# Reading a nanobody interface, change by change

A tyrosine on a strand of the target, just past a proline and leucine in a loop, is the landmark of this binding site. The target is a DUF1659 domain-containing protein from Bacillaceae, and the binder is a nanobody (VHH). All structures here are models, and every verdict on binding is a prediction drawn from them, not a measurement.

Target sequence: MAVAEKVNSRLSLVLDDGNDLMTGKALYKTKSFNNVKPEATSDQLYVIATAVAGLQERPLYNVERQDEYDITQE

Starting nanobody: QVQLQESGGGLVQAGGSLRLSCAASGSISSFRLTGWYRQAPGKEREQVAGIYRFGNITYADSVKGRFTISRDNDTVYLQMNSLKPEDTAVYYCAADAPPPRGRYERDTYWGQGTQVTVSS

In silico complex, binder last:
């Protein structure tokens, strides 16, 4: 039976960078933290994200987590 | 689908106050940015005030110290004090929903607008 094992995570802070003057499209700056321990909880990540966002000029628009899994045979 | 309905606009003398309300037809608690925009005739639409989901509040420089944005559940308010003729515009409520799959675009819902006219 194949199983998925979470082996890495990335935390991304999506910061609002206003709108493009020519196109009107929303612009973002993303700050990412690679190699987050797979067992980190959403609560832990939220605390880190909001703390870092408090030191940024751009407002925090979204917080994202991307997980990486190995798929293996048991 | 969420619908936004503004109220509270009108005619007021310079130095006066108005309170705008924006009622949402559904929950906006998860929306990433909720706020007020305005557009005067012949000018670009501009953000007046915004509340981000994570707590940041922003104001345009021209309204700082005079306007206060707040939210109570699914209703957003704009308290406008010390109004000036330059504040005359159509005021729009707007809210950014979490996007579907294409996260690089905002999914913004807009109200129909409410006129604010400040006479000298």
């Amino acid at each position: 039976m194949a199983v998925a094992e979470k082996v890495n995570s990335r935390l991304s802070l999506v910061l609002d960078d206003g709108n493009d003057l020519m196109t009107g499209k929303a612009l973002y700056k993303t700050k990412s933290f690679n190699n987050v321990k797979p067992e980190a909880t959403s609560d832990q990540l939220y605390v880190i994200a909001t703390a870092v966002a408090g030191l940024q000029e751009r407002p925090l628009y979204n917080v994202e987590r991307q997980d990486e899994y190995d798929i293996t045979q048991e | 689908q969420v619908q936004l309905q503004e109220s509270g606009g009108g005619l007021v003398q310079a130095g006066g106050s108005l309170r705008l309300s924006c009622a949402a037809s559904g929950s906006i608690s998860s929306f990433r940015l909720t706020g007020w925009y305005r557009q005067a005739p012949g000018k670009e639409r501009e953000q007046v005030a915004g509340i981000y989901r994570f707590g940041n509040i922003t104001y345009a420089d021209s309204v700082k110290g005079r306007f206060t944005i707040s939210r109570d559940n699914d209703t957003v308010y704009l308290q406008m004090n010390s109004l000036k003729p330059e504040d005359t515009a159509v005021y729009y409520c707007a809210a950014d929903a979490p996007p579907p799959r294409g996260r690089y675009e905002r999914d913004t819902y807009w109200g129909q607008g409410t006129q604010v006219t400040v006479s000298s």

Positions are numbered sequentially along each chain, not by an antibody scheme. Initially, the landmark, target Y61, meets binder R32 in CDR1, Y52 and F54 in CDR2, and D96 and R106 in CDR3. Each design is compared with the reference, the best design up to that point.

## 1. What comes of T to I at position 58 and Y to R at position 104?

Predicted binding is stronger, and this design becomes the reference. In CDR2, either residue at 58 only grazes target P59. In CDR3, Y104 merely brushes target Y28, whereas R104 lies against V14 and Y28, hydrogen-bonds to T30 and, through backbone, to Y28, and forms a salt bridge with E64. Arginine's reach and charge plausibly help, though the changes are not separated.

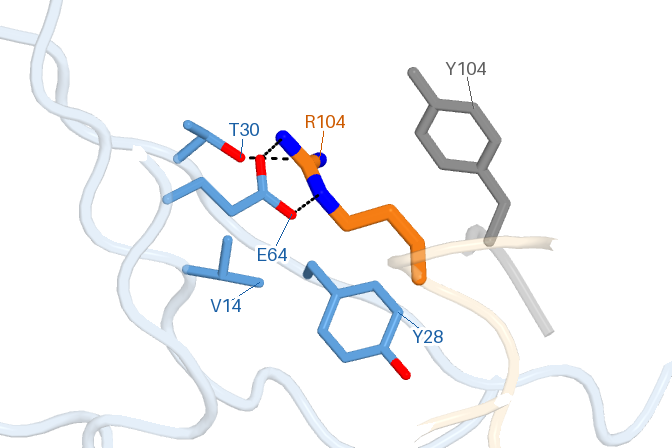
Y to R at position 104, with the old side chain gray, the new one orange, and target V14, Y28, T30 and E64 blue. These views use one predicted model apiece and draw its polar contacts as dashes; the description keeps to bonds found in a majority of the models.

## 2. How do R to L at position 32 and Y to F at position 52 fare?

The pair is predicted to be harmful. L32 still rests on target Y61 and N62, and F52 on D16, P59 and Y61. Without a hydroxyl, however, F52 cannot keep the hydrogen bond to D16, and binder R104 also leaves target V14. Either change could be responsible.

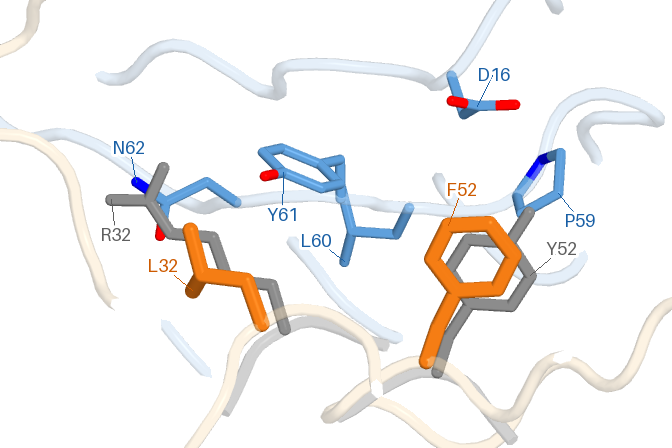
R to L at position 32 and Y to F at position 52, near target D16, P59, Y61 and N62.

## 3. What does N to T at position 56 do?

It is predicted to be harmless, with no gain, so the reference stays. This CDR2 residue keeps touching target P59 but gives up its hydrogen bond to the L60 backbone, while binder D96 settles against target Y61. The lost bond appears dispensable.

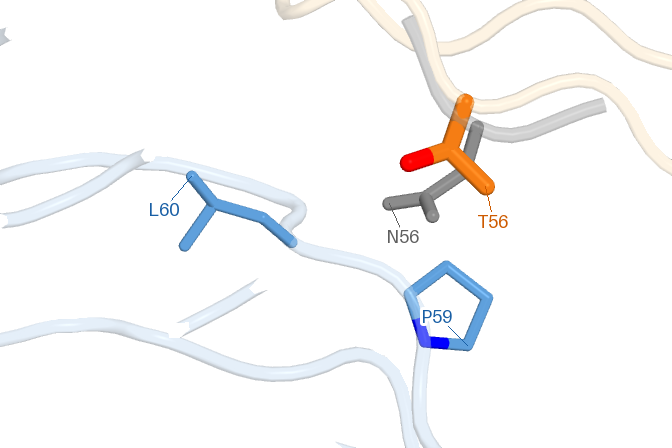
N to T at position 56, beside target P59 and L60.

## 4. And D to W at position 96?

This is predicted to diminish binding greatly. D96 hydrogen-bonds to target Y61; with tryptophan, the model finds no reliable binding position. A bulky ring may crowd a spot that suits a small polar group.

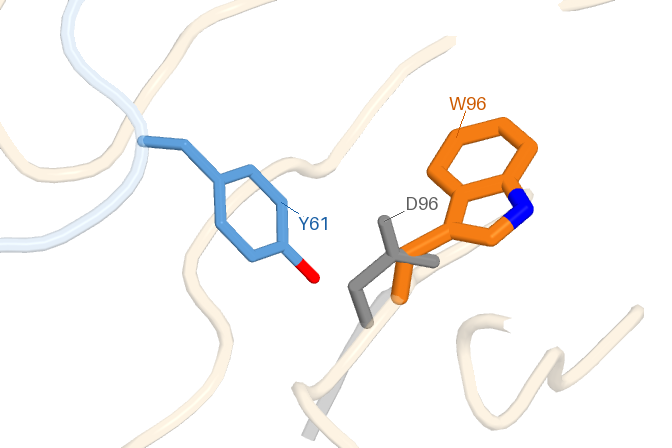
D to W at position 96, beside target Y61.

## 5. What about R to E at position 32 with Y to F at position 52?

The calculation strongly disfavors them. The reference contacts with target D16, P59, Y61 and N62 give way to an uncertain complex. Design 2 shares F52 and suffers less, so glutamate is worse than leucine at 32 here, perhaps because the site already carries acidic D16 and E64.

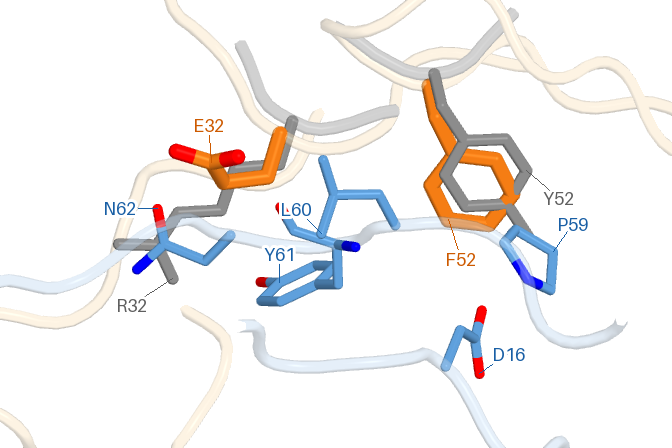
R to E at position 32 and Y to F at position 52, near target D16, P59, Y61 and N62.

## 6. Does F to Y at position 54 matter?

It is predicted to boost binding and is carried forward. The ring keeps its place against target Y46, on a helix, and L60 through V63. Tyrosine adds a hydrogen bond to the V63 backbone, so its hydroxyl probably supplies a polar anchor without sacrificing the fit.

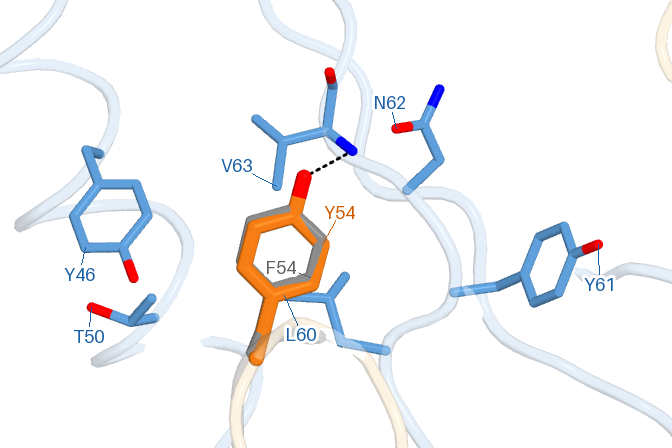
F to Y at position 54, among target Y46, L60, Y61, N62 and V63.

## 7. What follows from Y to W at position 54 and R to G at position 106?

Predicted binding is far weaker. In the reference, Y54 nestles between target Y46 and V63, while R106 pairs with D16, rests on A26 and Y61, and hydrogen-bonds to Y28. The variant has no dependable placement. Tryptophan may be too large and glycine removes a whole side chain, but the blame cannot be divided.

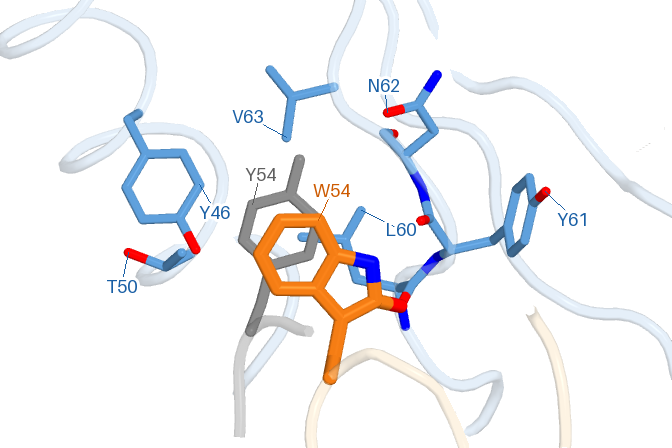
Y to W at position 54, among target Y46, L60, Y61 and V63.

## 8. How about R to K at position 32 and Y to V at position 52?

They are expected to hurt badly. R32 and Y52 both lean on target Y61, and Y52 also bonds to D16; the variant cannot be placed with confidence. Lysine preserves charge but not shape, and valine lacks both ring and hydroxyl, so either might matter.

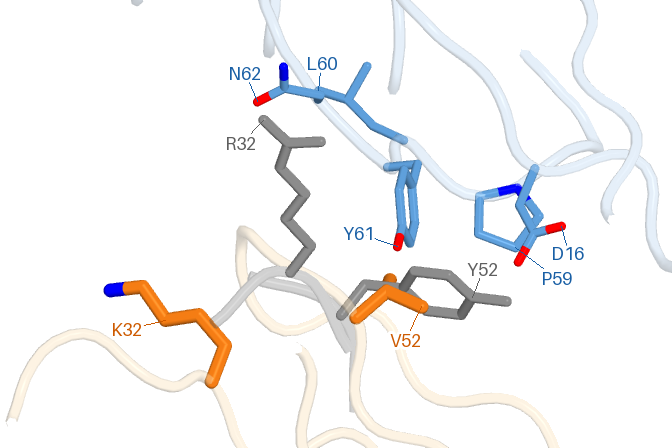
R to K at position 32 and Y to V at position 52, laid onto the reference pose near target D16, P59, Y61 and N62.

## 9. What happens with R to K at position 106?

Predicted binding is weaker. Lysine only skims target A26, Y28 and Y61, losing the salt bridge to D16 and the hydrogen bond to Y28. Binder R104 also loses its hydrogen bonds to target Y28 and T30. Charge alone seems insufficient without arginine's broad, flat, hydrogen-bonding tip.

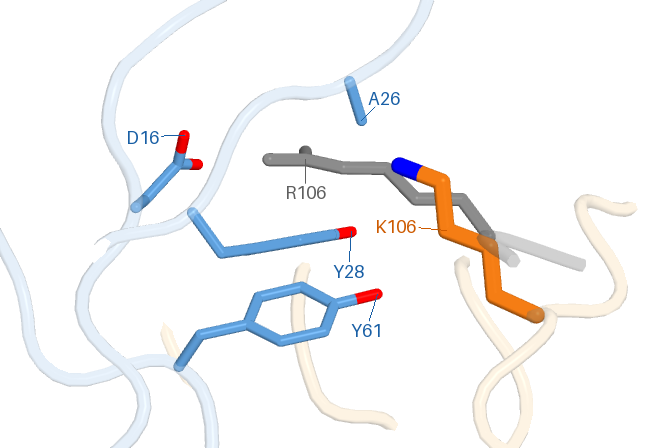
R to K at position 106, near target D16, A26, Y28 and Y61.

## 10. Where do R to I at position 32 and Y to F at position 54 lead?

Together they are predicted to be very harmful. I32 keeps target Y61 but loses N62, and F54 retains the ring contacts without the bond to the V63 backbone. Design 6 already favors tyrosine at 54; the shorter side chain at 32 may add to the cost.

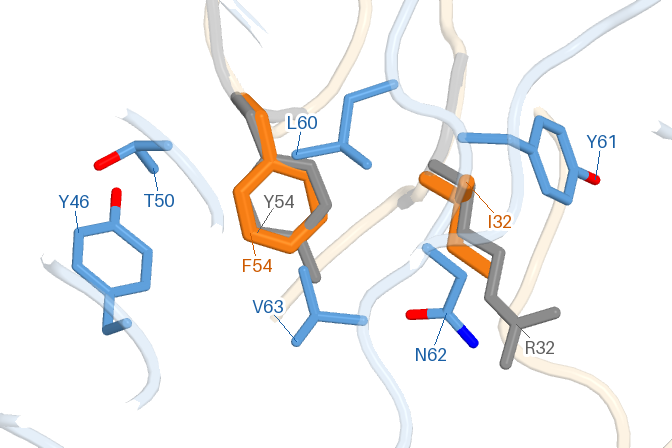
Y to F at position 54, made with R to I at position 32, near target Y46, Y61, N62 and V63.

## 11. What of I to F at position 58 and R to H at position 106?

The calculation heavily disfavors this pair and yields no trustworthy arrangement. I58 has only a glancing contact with target P59, while R106 spans D16, A26, Y28 and Y61. Shorter, mostly uncharged histidine is a likely liability, although phenylalanine may contribute.

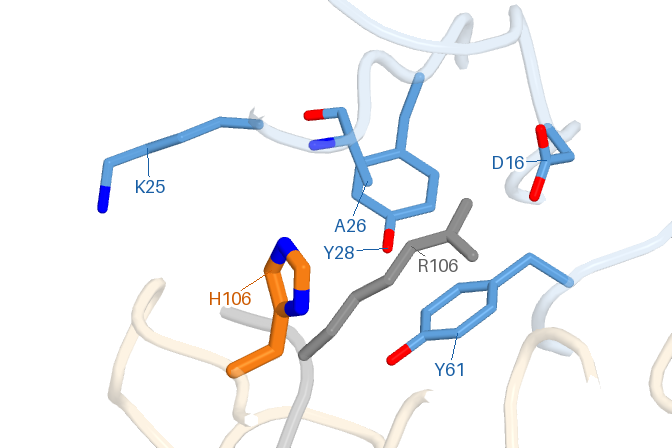
R to H at position 106, near target D16, A26, Y28 and Y61.

## 12. How do Y to F at position 54 and N to S at position 56 compare?

They are expected to hurt. Binder F54 keeps the ring contacts, but the hydrogen bonds to the backbone of target V63 and L60 are gone, and S56 scarcely reaches P59. The missing hydroxyl at 54 could explain this, leaving serine's share unclear.

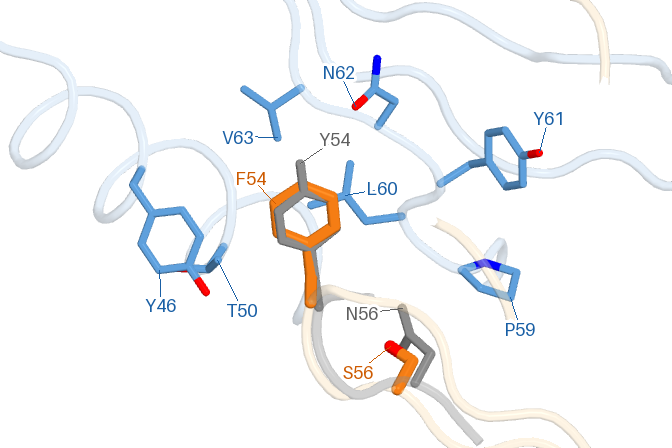
Y to F at position 54 and N to S at position 56, near target Y46, P59, L60 and V63.

## 13. What is the effect of R to D at position 106?

Predicted binding is much weaker, and no credible pose emerges. A short, negative side chain replaces the partner of target D16. It probably repels D16 and falls short of A26, Y28 and Y61.

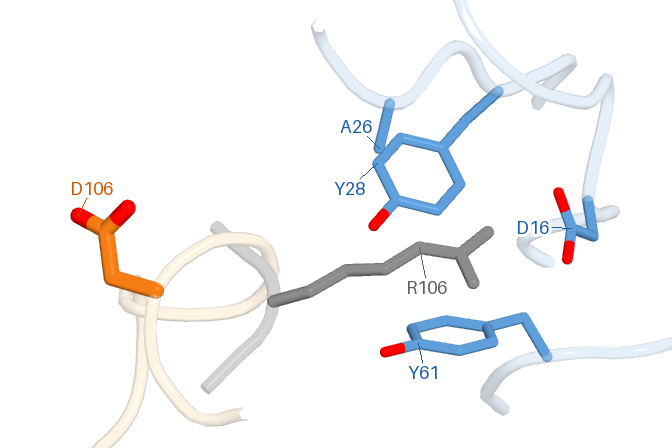
R to D at position 106, laid onto the reference pose near target D16, A26, Y28 and Y61.

## 14. Does I to G at position 58 make a difference?

It is predicted to diminish binding sharply. The faint contact with target P59 disappears, as does binder N56's bond to the L60 backbone. These small losses hardly explain the result; flexible glycine may unsettle CDR2.

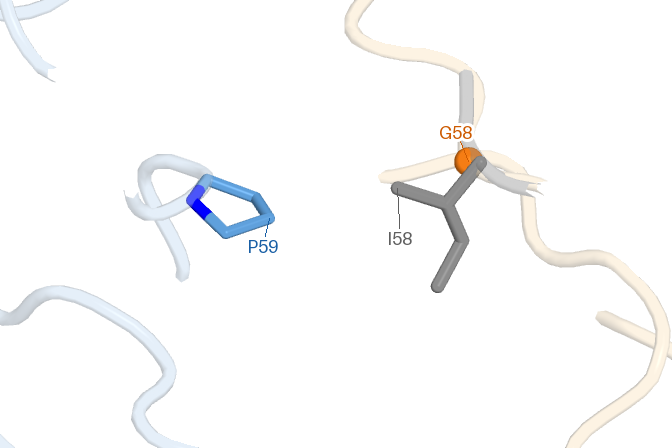
I to G at position 58, beside target P59.

## 15. What does N to T at position 56 do now that Y54 is present?

The change is again predicted to be harmless, and the reference stands. Threonine holds on to target P59 without bonding to the L60 backbone. That bond's loss is therefore unlikely to explain design 14 by itself.

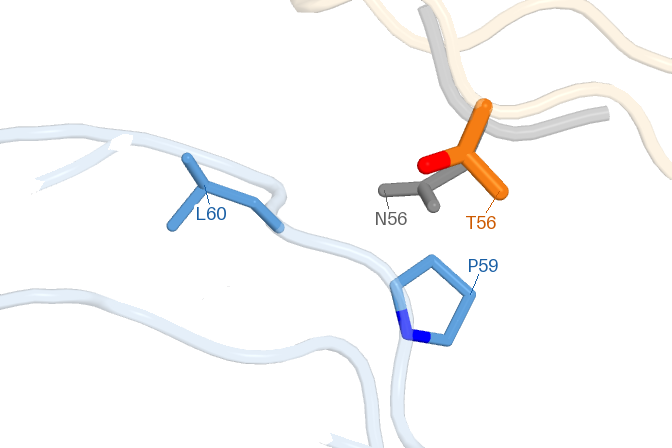
N to T at position 56, next to target P59 and L60.

## 16. And Y to M at position 54?

This is predicted to be severely harmful. Tyrosine's contacts with target Y46 and L60 through V63 give way to an unresolved pose. Methionine is hydrophobic but has no flat ring or hydroxyl, suggesting that greasiness is not enough here.

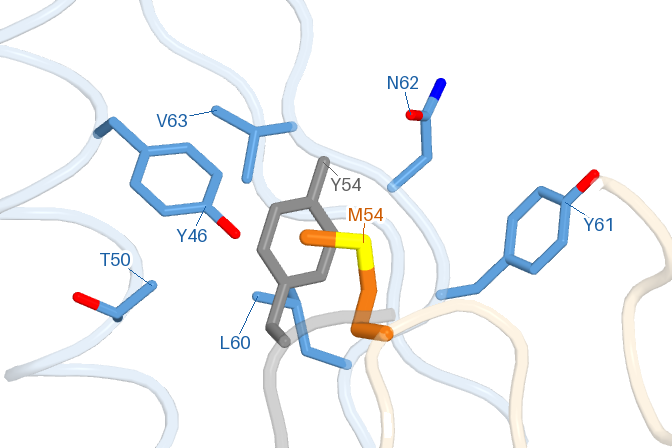
Y to M at position 54, among target Y46, L60, Y61 and V63.

## 17. What comes of F to I at position 31 and P to L at position 98?

The pair is predicted to be helpful and becomes the reference. CDR1 position 31 makes no lasting target contact either way. In CDR3, L98 reaches target N62, which P98 does not. Binder R32 trades packing on N62 for a hydrogen bond, and binder R106 now leans on target Y28, while binder R53 and D96 lose their bonds to N62 and Y61. Leucine may improve the fit, but neither change is tested alone.

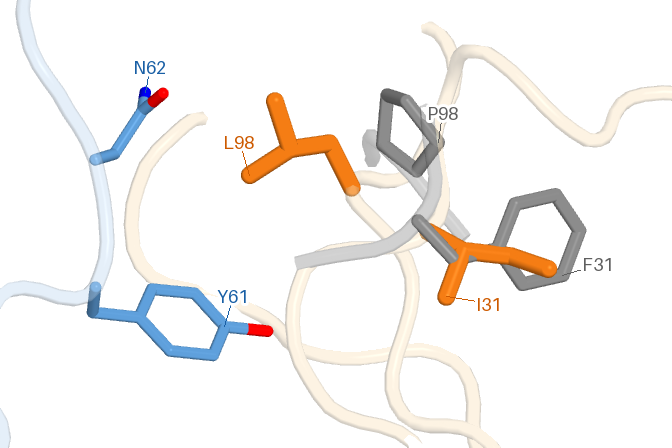
P to L at position 98 and F to I at position 31, near target Y61 and N62.

## 18. How do R to T at position 32 and Y to R at position 54 fare?

Predicted binding falls steeply, with no convincing complex. In the reference, binder R32 and Y54 each touch target Y61 and hydrogen-bond to N62. Threonine may be too short, and charged arginine may suit the largely nonpolar surroundings of 54 poorly.

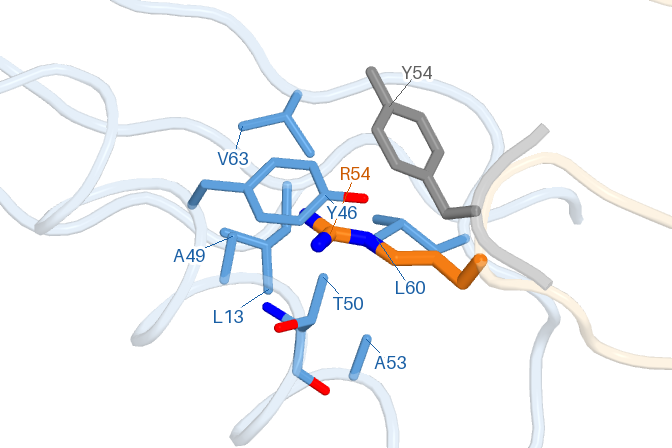
Y to R at position 54, laid onto the reference pose near target Y46, L60 and V63.

## 19. What about R to H at both positions 104 and 106?

They are expected to hurt greatly. H104 retains only target V14, and H106 only a hydrogen bond to Y28. The salt bridges these positions make with E64 and D16 vanish, and binder L98 leaves target N62. Histidine probably lacks the necessary reach and charge.

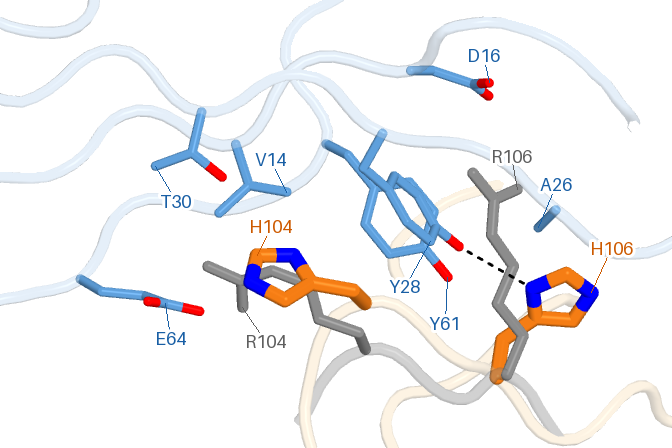
R to H at positions 104 and 106, near target V14, D16, Y28 and E64.

## What does this target want from a binder?

Design 17 is the best overall, with a confidently modeled interface and much stronger predicted binding than the start. It carries I31, Y54, I58, L98 and R104.

Its sequence: QVQLQESGGGLVQAGGSLRLSCAASGSISSIRLTGWYRQAPGKEREQVAGIYRYGNIIYADSVKGRFTISRDNDTVYLQMNSLKPEDTAVYYCAADALPPRGRRERDTYWGQGTQVTVSS

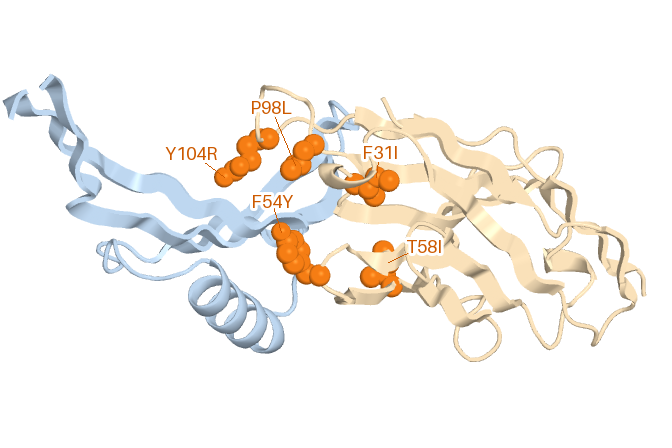
The whole final complex, with the target pale blue, the binder pale orange and side chains that differ from the start as orange spheres.

The predictions favor aromatic residues and arginines gathered around target Y61. Binder position 54 does best with tyrosine, its ring against target Y46 and L60 through V63 and its hydroxyl available to the backbone. Position 106 calls for arginine, which reaches target D16 and Y28 as lysine does not. Binder R103 and R104 pair with target E64, and L98 adds contact with N62. R32 and Y52 look worth keeping, though neither is changed alone. Position 56 accepts asparagine or threonine.

The calculations argue against acidic residues at 32 or 106, histidines in place of R104 and R106, tryptophan at 96, methionine at 54, and glycine at 58, even though that position hardly meets the target.